The starting design is an antibody Fv modelled against a WYL domain-containing protein from Ohtaekwangia, with its loops lying mainly along the target's N-terminal helix.

Target sequence: MMTFHEKLSILNIMKEARQSIELTYNKRQVVQKCQIVQVINNEYIIIRQRKSFFSNVRAFLSIDAVDDIKID

Starting design: VH: EVQLVQSGAEVKKPGESLNISCKASGYNFKKYSIAWVRQLPGKGLEWMGIIYPGLSITRYSPSFQGQVTISADKSISTAYLQWRSLKASDSAVYYCARRSIKRFYFQLWGRGTLVTVSS VL: QSVLTQPPSVSGAPGQRVTISCAGSSSNIGGYGAFYWYQQLPGTAPKLLIYGDNKRPSGVPDRFSGSKSGTSASLAITGLQAEDEADYYCQSTESPYSGISVFGTGTKVTVL

Folding the sequences together gives this model.
């Protein structure tokens, strides 16, 4: 299981790479095909997730609540 | 089966260029990272930098930024450590080591490449 | 800049216990991640000995144990044996933002 600091390091790398990832969030929520837009105060992330060809959704998530990160 | 095979020992002169290699086998090269570690004669281990081939990201220790180039060729599962111009102080053993993205320790190591730069 | 400081050497008689300290500077190193330990036998590549502060990989005897306190870590070797004569390195990360790893200064263990 990743420590908080390991999660933070991985998320910063995914942001830099502009890598599409999948997050498991709050134990059960699967956030598919998202990219990290910003890391805020080393506590939160802003992600972007494409919902349709013309639509992107941004979300504000607590890093502590990220349970797993998978690289697409 | 799962291994890192490093290129052979090198004897060079100051000012010469050098490219040493670390060939990975037995695993998905793009799903892991490769770090380079220097060990000066009689001295400790120094983390030089790391490459994430599947992400096209390279990170360097501040002490090695601008001193060497770390690269990889995904088609042949090989990482490289390169010098533009060697110095006598570059004489050392250089190890490559594998890390997964989710773990911060190195369980798989190459056997090392001895580089001797004669003055 | 960031340093994990270890004693240059420690020694013990066969069967004794030795400990190796690994001290990180403040919150910049050793405070962000777990500690990892490596054994390097003469003329060989390093081998992972302890991960996640205190866990042993398969094949590492239980006489090797690790612990962490704040920004510092310790490796203990009990029942010291001649084959334990080697160099030992701790490792942690400099910062969770950079992903930069740092090895300790290294400790030579001598078996008397």
């Amino acid at each position: 299981m990743m420590t908080f600091h390991e999660k933070l390091s991985i998320l910063n790398i995914m942001k830099e790479a502009r890598q599409s990832i999948e997050l498991t969030y709050n134990k059960r929520q699967v956030v598919q095909k998202c990219q990290i837009v910003q890391v805020i105060n080393n506590e939160y992330i802003i992600i972007r997730q494409r919902k349709s060809f013309f639509s992107n959704v941004r979300a504000f998530l607590s890093i502590d609540a990220v349970d797993d990160i998978k690289i697409d | 089966e799962v291994q890192l095979v490093q290129s052979g020992a090198e004897v060079k002169k100051p000012g010469e260029s050098l490219n040493i290699s670390c060939k990975a086998s037995g695993y998905n090269f793009k799903k892991y990272s490769i770090a380079w570690v220097r060990q000066l004669p009689g001295k400790g281990l120094e983390w030089m930098g790391i490459i994430y081939p599947g992400l096209s990201i390279t990170r360097y220790s501040p002490s090695f930024q601008g001193q060497v180039t770390i690269s990889a060729d995904k088609s042949i599962s090989t990482a490289y450590l390169q010098w533009r111009s060697l110095k006598a102080s570059d004489s050392a053993v250089y190890y490559c080591a594998r890390r997964s993205i989710k773990r911060f320790y190195f369980q798989l190591w190459g056997r090392g490449t001895l580089v001797t730069v004669s003055s | 800049q960031s340093v994990l400081t270890q004693p240059p050497s420690v020694s013990g008689a066969p069967g004794q216990r030795v400990t190796i300290s690994c001290a990180g500077s403040s919150s910049n190193i050793g405070g962000y991640g777990a500690f990892y330990w490596y054994q390097q036998l003469p003329g060989t590549a390093p081998k992972l000995l302890i991960y996640g502060d205190n866990k042993r990989p398969s094949g590492v005897p239980d006489r090797f144990s690790g612990s962490k306190s704040g920004t510092s870590a310790s490796l203990a070797i009990t029942g010291l044996q001649a084959e334990d004569e080697a160099d030992y390195y701790c490792q942690s990360t400099e910062s969770p933002y950079s992903g930069i790893s740092v090895f300790g200064t290294g400790t030579k263990v001598t078996v008397l």

All structures and outcomes here are model predictions, and none has been checked by experiment. Numbering is sequential along each chain, and residues without a chain label belong to the target.

Heavy-chain Y52, L55 and I57 in CDR-H2 cover the patch around target I13 and A17, while heavy-chain R59 pairs with E16. CDR-H3 reaches from the helix to the strand carrying D68, I69 and I71. The light chain sits near the start of the helix, around H5 and E6. This design is the first reference, and each new design is made from the best so far.

The first design combines heavy-chain F104L and light-chain A34D. The phenylalanine lies against E6 and S9, while the alanine has no steady partner. Predicted binding is improved, and both mutations are kept. The leucine retains E6, the aspartate hydrogen-bonds to T3 and H5, and heavy-chain R103 now engages E6 and the M1 backbone. These polar contacts may explain the gain, though neither mutation can be credited alone.

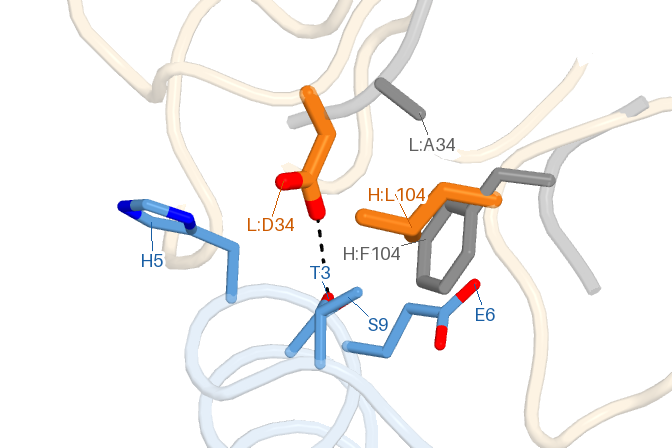
Heavy-chain F104L and light-chain A34D, with old side chains gray, new ones orange, and target T3, H5, E6 and S9 blue. Throughout, dashed lines are the polar contacts of just the one model drawn; the description keeps to bonds found in a majority of the models.

Heavy-chain K102I replaces a CDR-H3 lysine that touches M2 and I10 and forms a salt bridge with D68. This design ranks far worse than the reference. The model cannot place it reliably, so loss of the charge pair is only a plausible explanation.

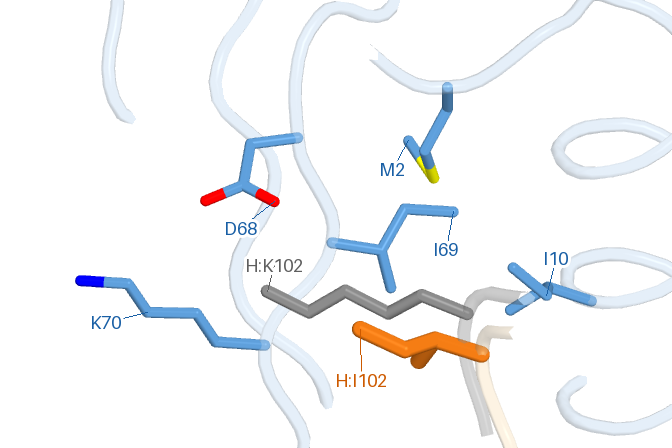
Heavy-chain K102I beside target M2, I10 and D68.

Next come heavy-chain I57M and Y105R. The isoleucine rests on E16 and A17, and the tyrosine grazes E6. Predicted affinity is lower. Methionine adds I13 to the existing contacts, arginine finds no lasting partner, and heavy-chain I101 loses M14. With contacts both gained and lost, the cause is unclear.

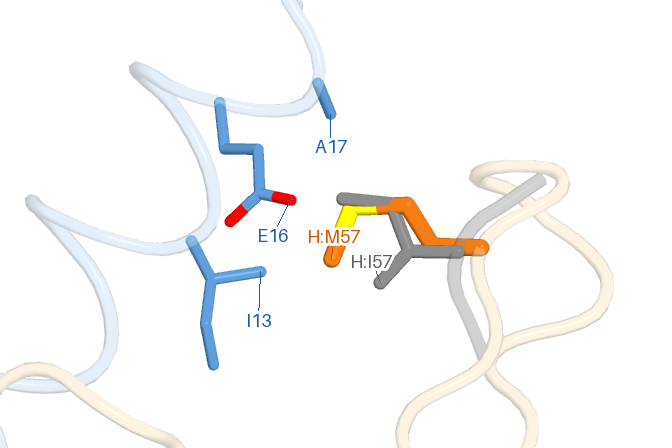
Heavy-chain I57M with target I13, E16 and A17.

In CDR-L3, light-chain Y97S and G99N replace a tyrosine that contacts N12 and hydrogen-bonds to N42, and a glycine with no steady contact. The pair is superior by the score and enters the reference. Serine lies against L8, while asparagine hydrogen-bonds to S9 and touches I13. Closer engagement of the helix probably outweighs giving up the N42 loop.

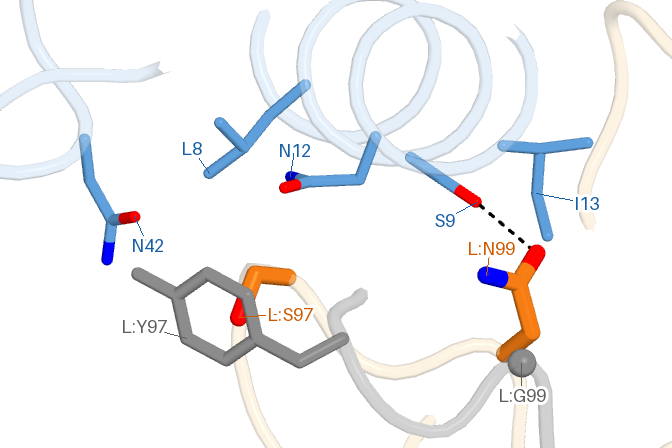
Light-chain Y97S and G99N among target L8, S9, N12, I13 and N42.

Heavy-chain R59N and light-chain D34S alter the arginine paired with E16 and the aspartate that bonds to T3 near the like-charged E6. Predicted binding is reduced. The asparagine only brushes E16, as the serine does H5. Any relief of repulsion seems too small to repay the lost salt bridge and hydrogen bond.

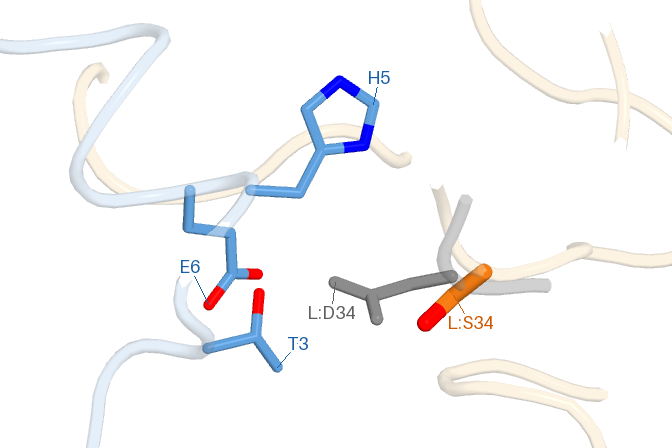
Light-chain D34S near target T3, H5 and E6.

Another design pairs heavy-chain K102V with light-chain P96D. In this reference the lysine contacts M2, I10, D68 and the I69 backbone, while the proline skims H5 and L8. It ranks worse. Valine keeps only M2, and the aspartate makes no stable contact. I suspect the lost link to the strand, although removing a proline could also loosen CDR-L3.

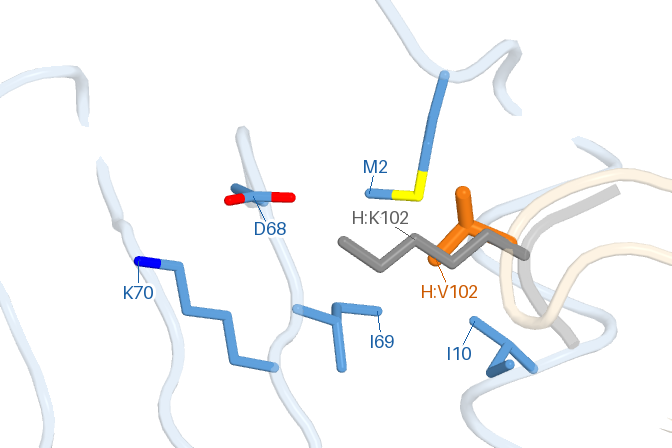
Heavy-chain K102V with target M2, I10, D68 and I69.

Heavy-chain L104F restores the original ring where leucine meets H5, E6 and S9, and light-chain Y32G removes a tyrosine in marginal contact with H5. Predicted affinity is much lower. Phenylalanine touches the same residues and the glycine backbone bonds to H5, but light-chain D34 lets go of T3. A bulkier ring or a more flexible CDR-L1 could be responsible.

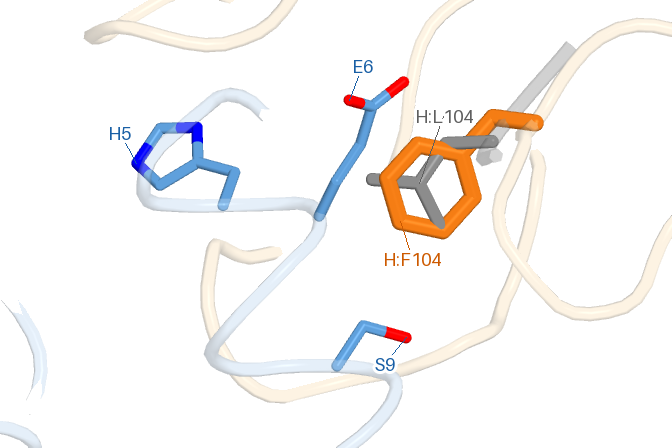
Heavy-chain L104F against target H5, E6 and S9.

Heavy-chain L55T and light-chain G33Y change a leucine lying on A17 and Q19 and a glycine just reaching H5. Predicted binding is essentially unchanged, and the reference stands. Threonine keeps only A17, and tyrosine still just reaches H5, while other light-chain residues gain contacts with F4 and H5. Both mutations may be tolerated, or their effects may cancel.

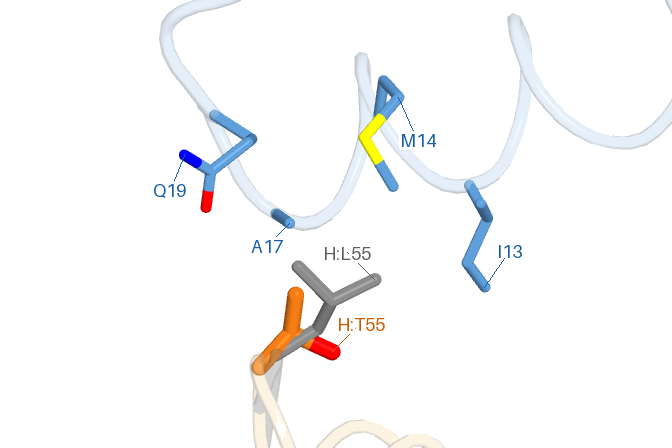
Heavy-chain L55T beside target I13, M14, A17 and Q19.

Heavy-chain L104H changes only the leucine against H5, E6 and S9. The result is far inferior by the score. Histidine keeps E6 and hydrogen-bonds to S9 but loses H5, and further hydrogen bonds appear elsewhere. Taken with the phenylalanine designs, this suggests that an aliphatic side chain fits here better than a ring.

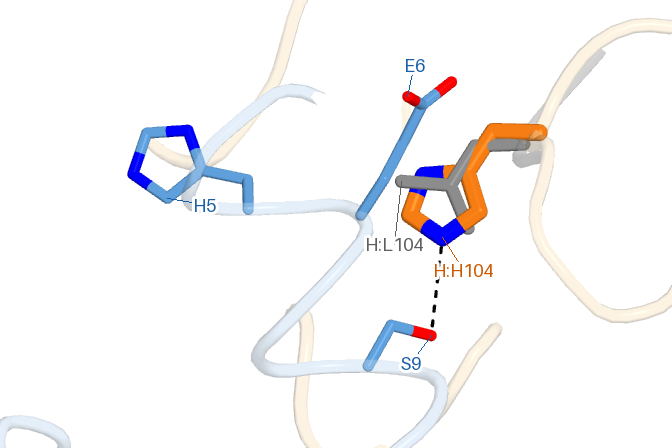
Heavy-chain L104H with target H5, E6 and S9.

Heavy-chain K102V and R103D replace adjacent basic residues, salt-bridged to D68 and E6 respectively. Predicted binding is sharply reduced. No dependable pose emerges, but stripping positive charge and adding a carboxylate would be expected to suit these acidic partners poorly.

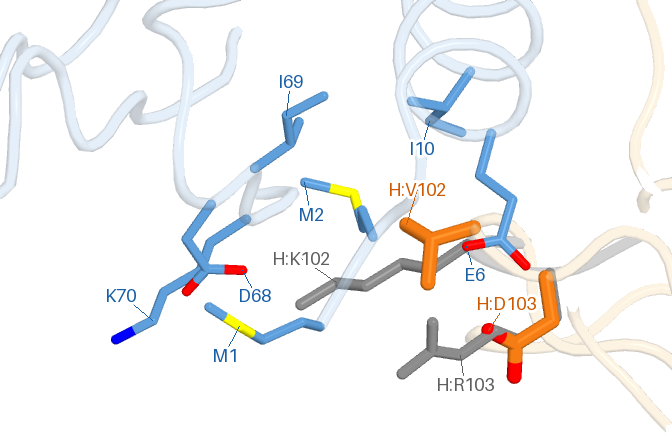
Heavy-chain K102V and R103D near target M1, M2, E6 and D68.

Heavy-chain R103L and Y105R move the arginine along CDR-H3, from a position paired with E6 to one where tyrosine hardly reaches it. The design ranks worse. The new arginine takes over the E6 salt bridge and bonds to the M1 backbone, while leucine contacts M2 and E6. The contacts do not explain the drop, though the geometry of the bridge may matter.

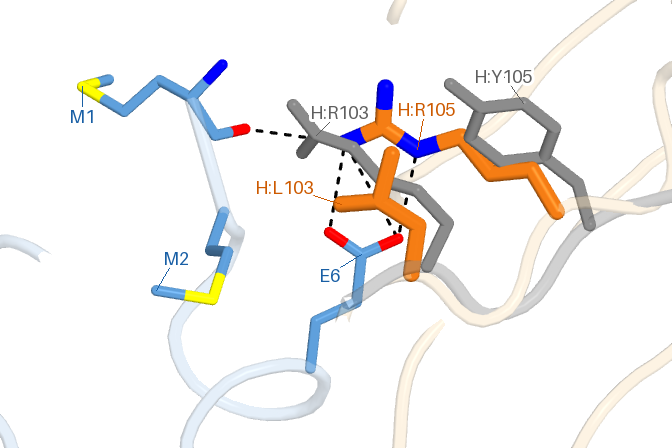
Heavy-chain R103L and Y105R with target M1, M2 and E6.

Heavy-chain Y105D replaces that same tyrosine at the edge of E6. Predicted affinity is lower than for the reference. The new carboxylate sits close to E6, so repulsion is the likely cost, even though light-chain Y36 gains a hydrogen bond to that glutamate.

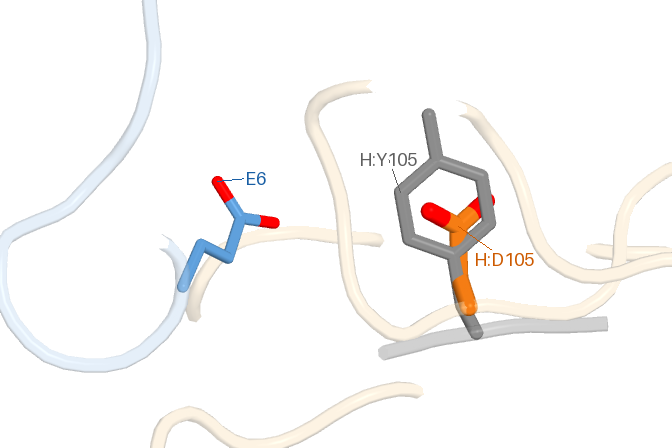
Heavy-chain Y105D beside target E6.

In CDR-H2, heavy-chain L55A and I57G shorten side chains that together cover I13, E16, A17 and Q19. This combination ranks far worse. Its placement is too uncertain to read contacts from. Lost hydrophobic cover is a reasonable guess, and glycine may also unsettle the loop.

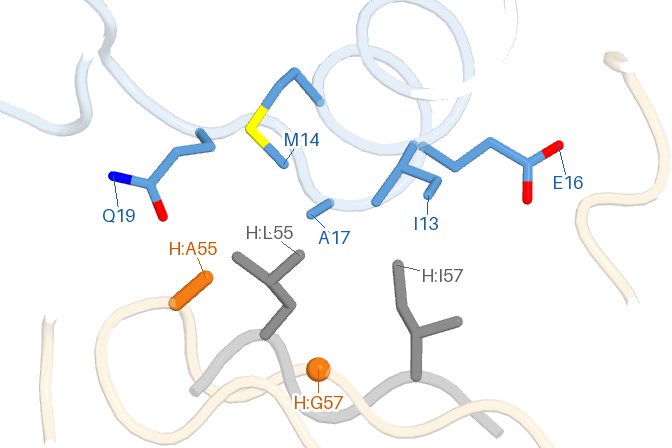
Heavy-chain L55A and I57G with target I13, E16, A17 and Q19.

Light-chain D34R and Y36F reverse the charge of the aspartate bonded to T3 and remove the hydroxyl from a tyrosine that lightly touches E6. The design is inferior by the score. Arginine rests on T3 without a hydrogen bond and gains no bridge to E6, and phenylalanine has no steady contact. As in the earlier serine design, the missing T3 bond may contribute.

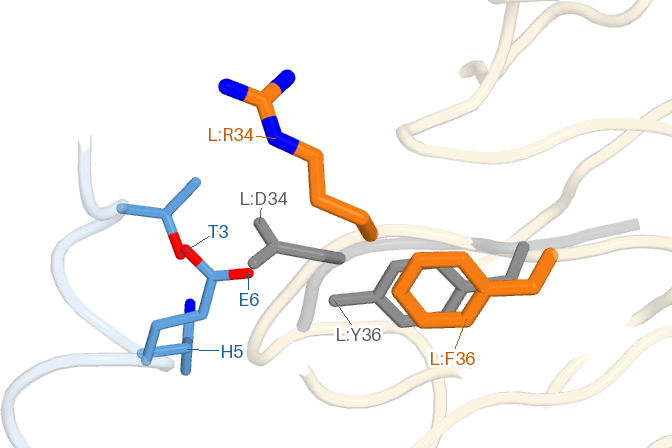
Light-chain D34R and Y36F near target T3, H5 and E6.

Heavy-chain K102V now comes alone, replacing the lysine that spans M2, I10, D68 and the I69 backbone. Predicted binding is reduced. Valine again retains only M2, supporting the idea that lysine supplies both reach and a charged tip for the strand. Why isoleucine fares worse still, against an earlier reference, is unclear.

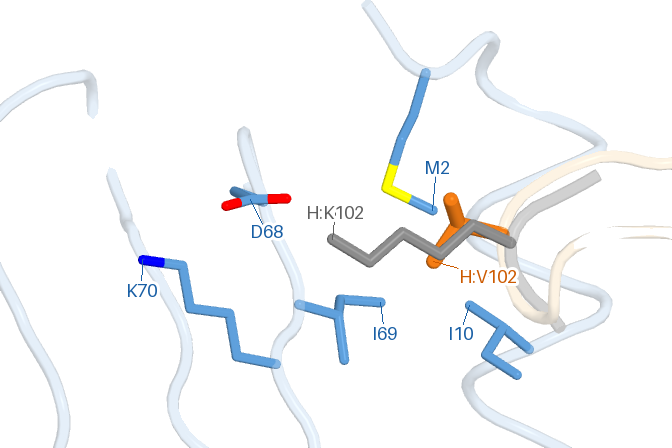
Heavy-chain K102V among target M2, I10, D68, I69 and K70.

Light-chain Y36I replaces the CDR-L1 tyrosine that only grazes E6. Predicted affinity is higher, and this becomes the reference. Isoleucine makes no steady target contact, so the contacts offer no direct explanation. It may help the neighbouring loops settle.

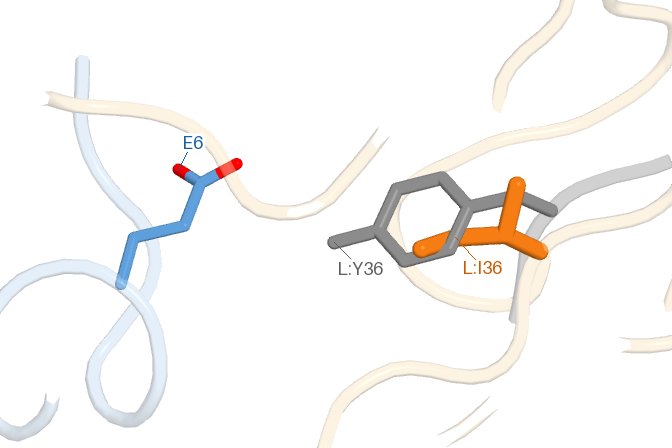
Light-chain Y36I with target E6.

That design is the best overall, carrying heavy-chain F104L and light-chain A34D, Y36I, Y97S and G99N. It ranks far better than the start, although its predicted interface is only moderately confident.

Final design: VH: EVQLVQSGAEVKKPGESLNISCKASGYNFKKYSIAWVRQLPGKGLEWMGIIYPGLSITRYSPSFQGQVTISADKSISTAYLQWRSLKASDSAVYYCARRSIKRLYFQLWGRGTLVTVSS VL: QSVLTQPPSVSGAPGQRVTISCAGSSSNIGGYGDFIWYQQLPGTAPKLLIYGDNKRPSGVPDRFSGSKSGTSASLAITGLQAEDEADYYCQSTESPSSNISVFGTGTKVTVL

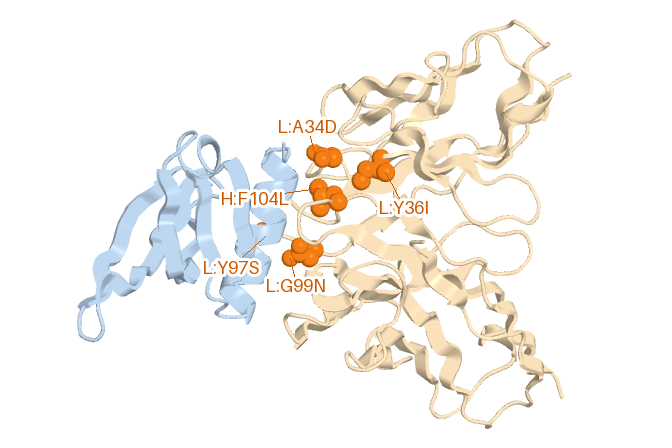
The final complex, with the target pale blue, the binder pale orange and side chains that differ from the start as orange spheres.

For this target, the predictions favor hydrophobic cover along the helix, flanked by well-placed charges. Heavy-chain Y52, L55 and I57 cover the I13 to Q19 stretch, heavy-chain R59 meets E16, and heavy-chain I101 joins I10 to I71. Long basic side chains suit heavy-chain 102, facing D68 and the I69 backbone, and heavy-chain 103, facing E6. Leucine is preferred at heavy-chain 104 and isoleucine at light-chain 36. Short hydrogen-bonding side chains at light-chain 34 and 99 appear to suit T3 and S9, though that evidence comes from paired mutations. The predictions argue against branched hydrophobic residues at heavy-chain 102, rings at heavy-chain 104, acidic CDR-H3 residues near E6, and trimming heavy-chain 55 and 57 together.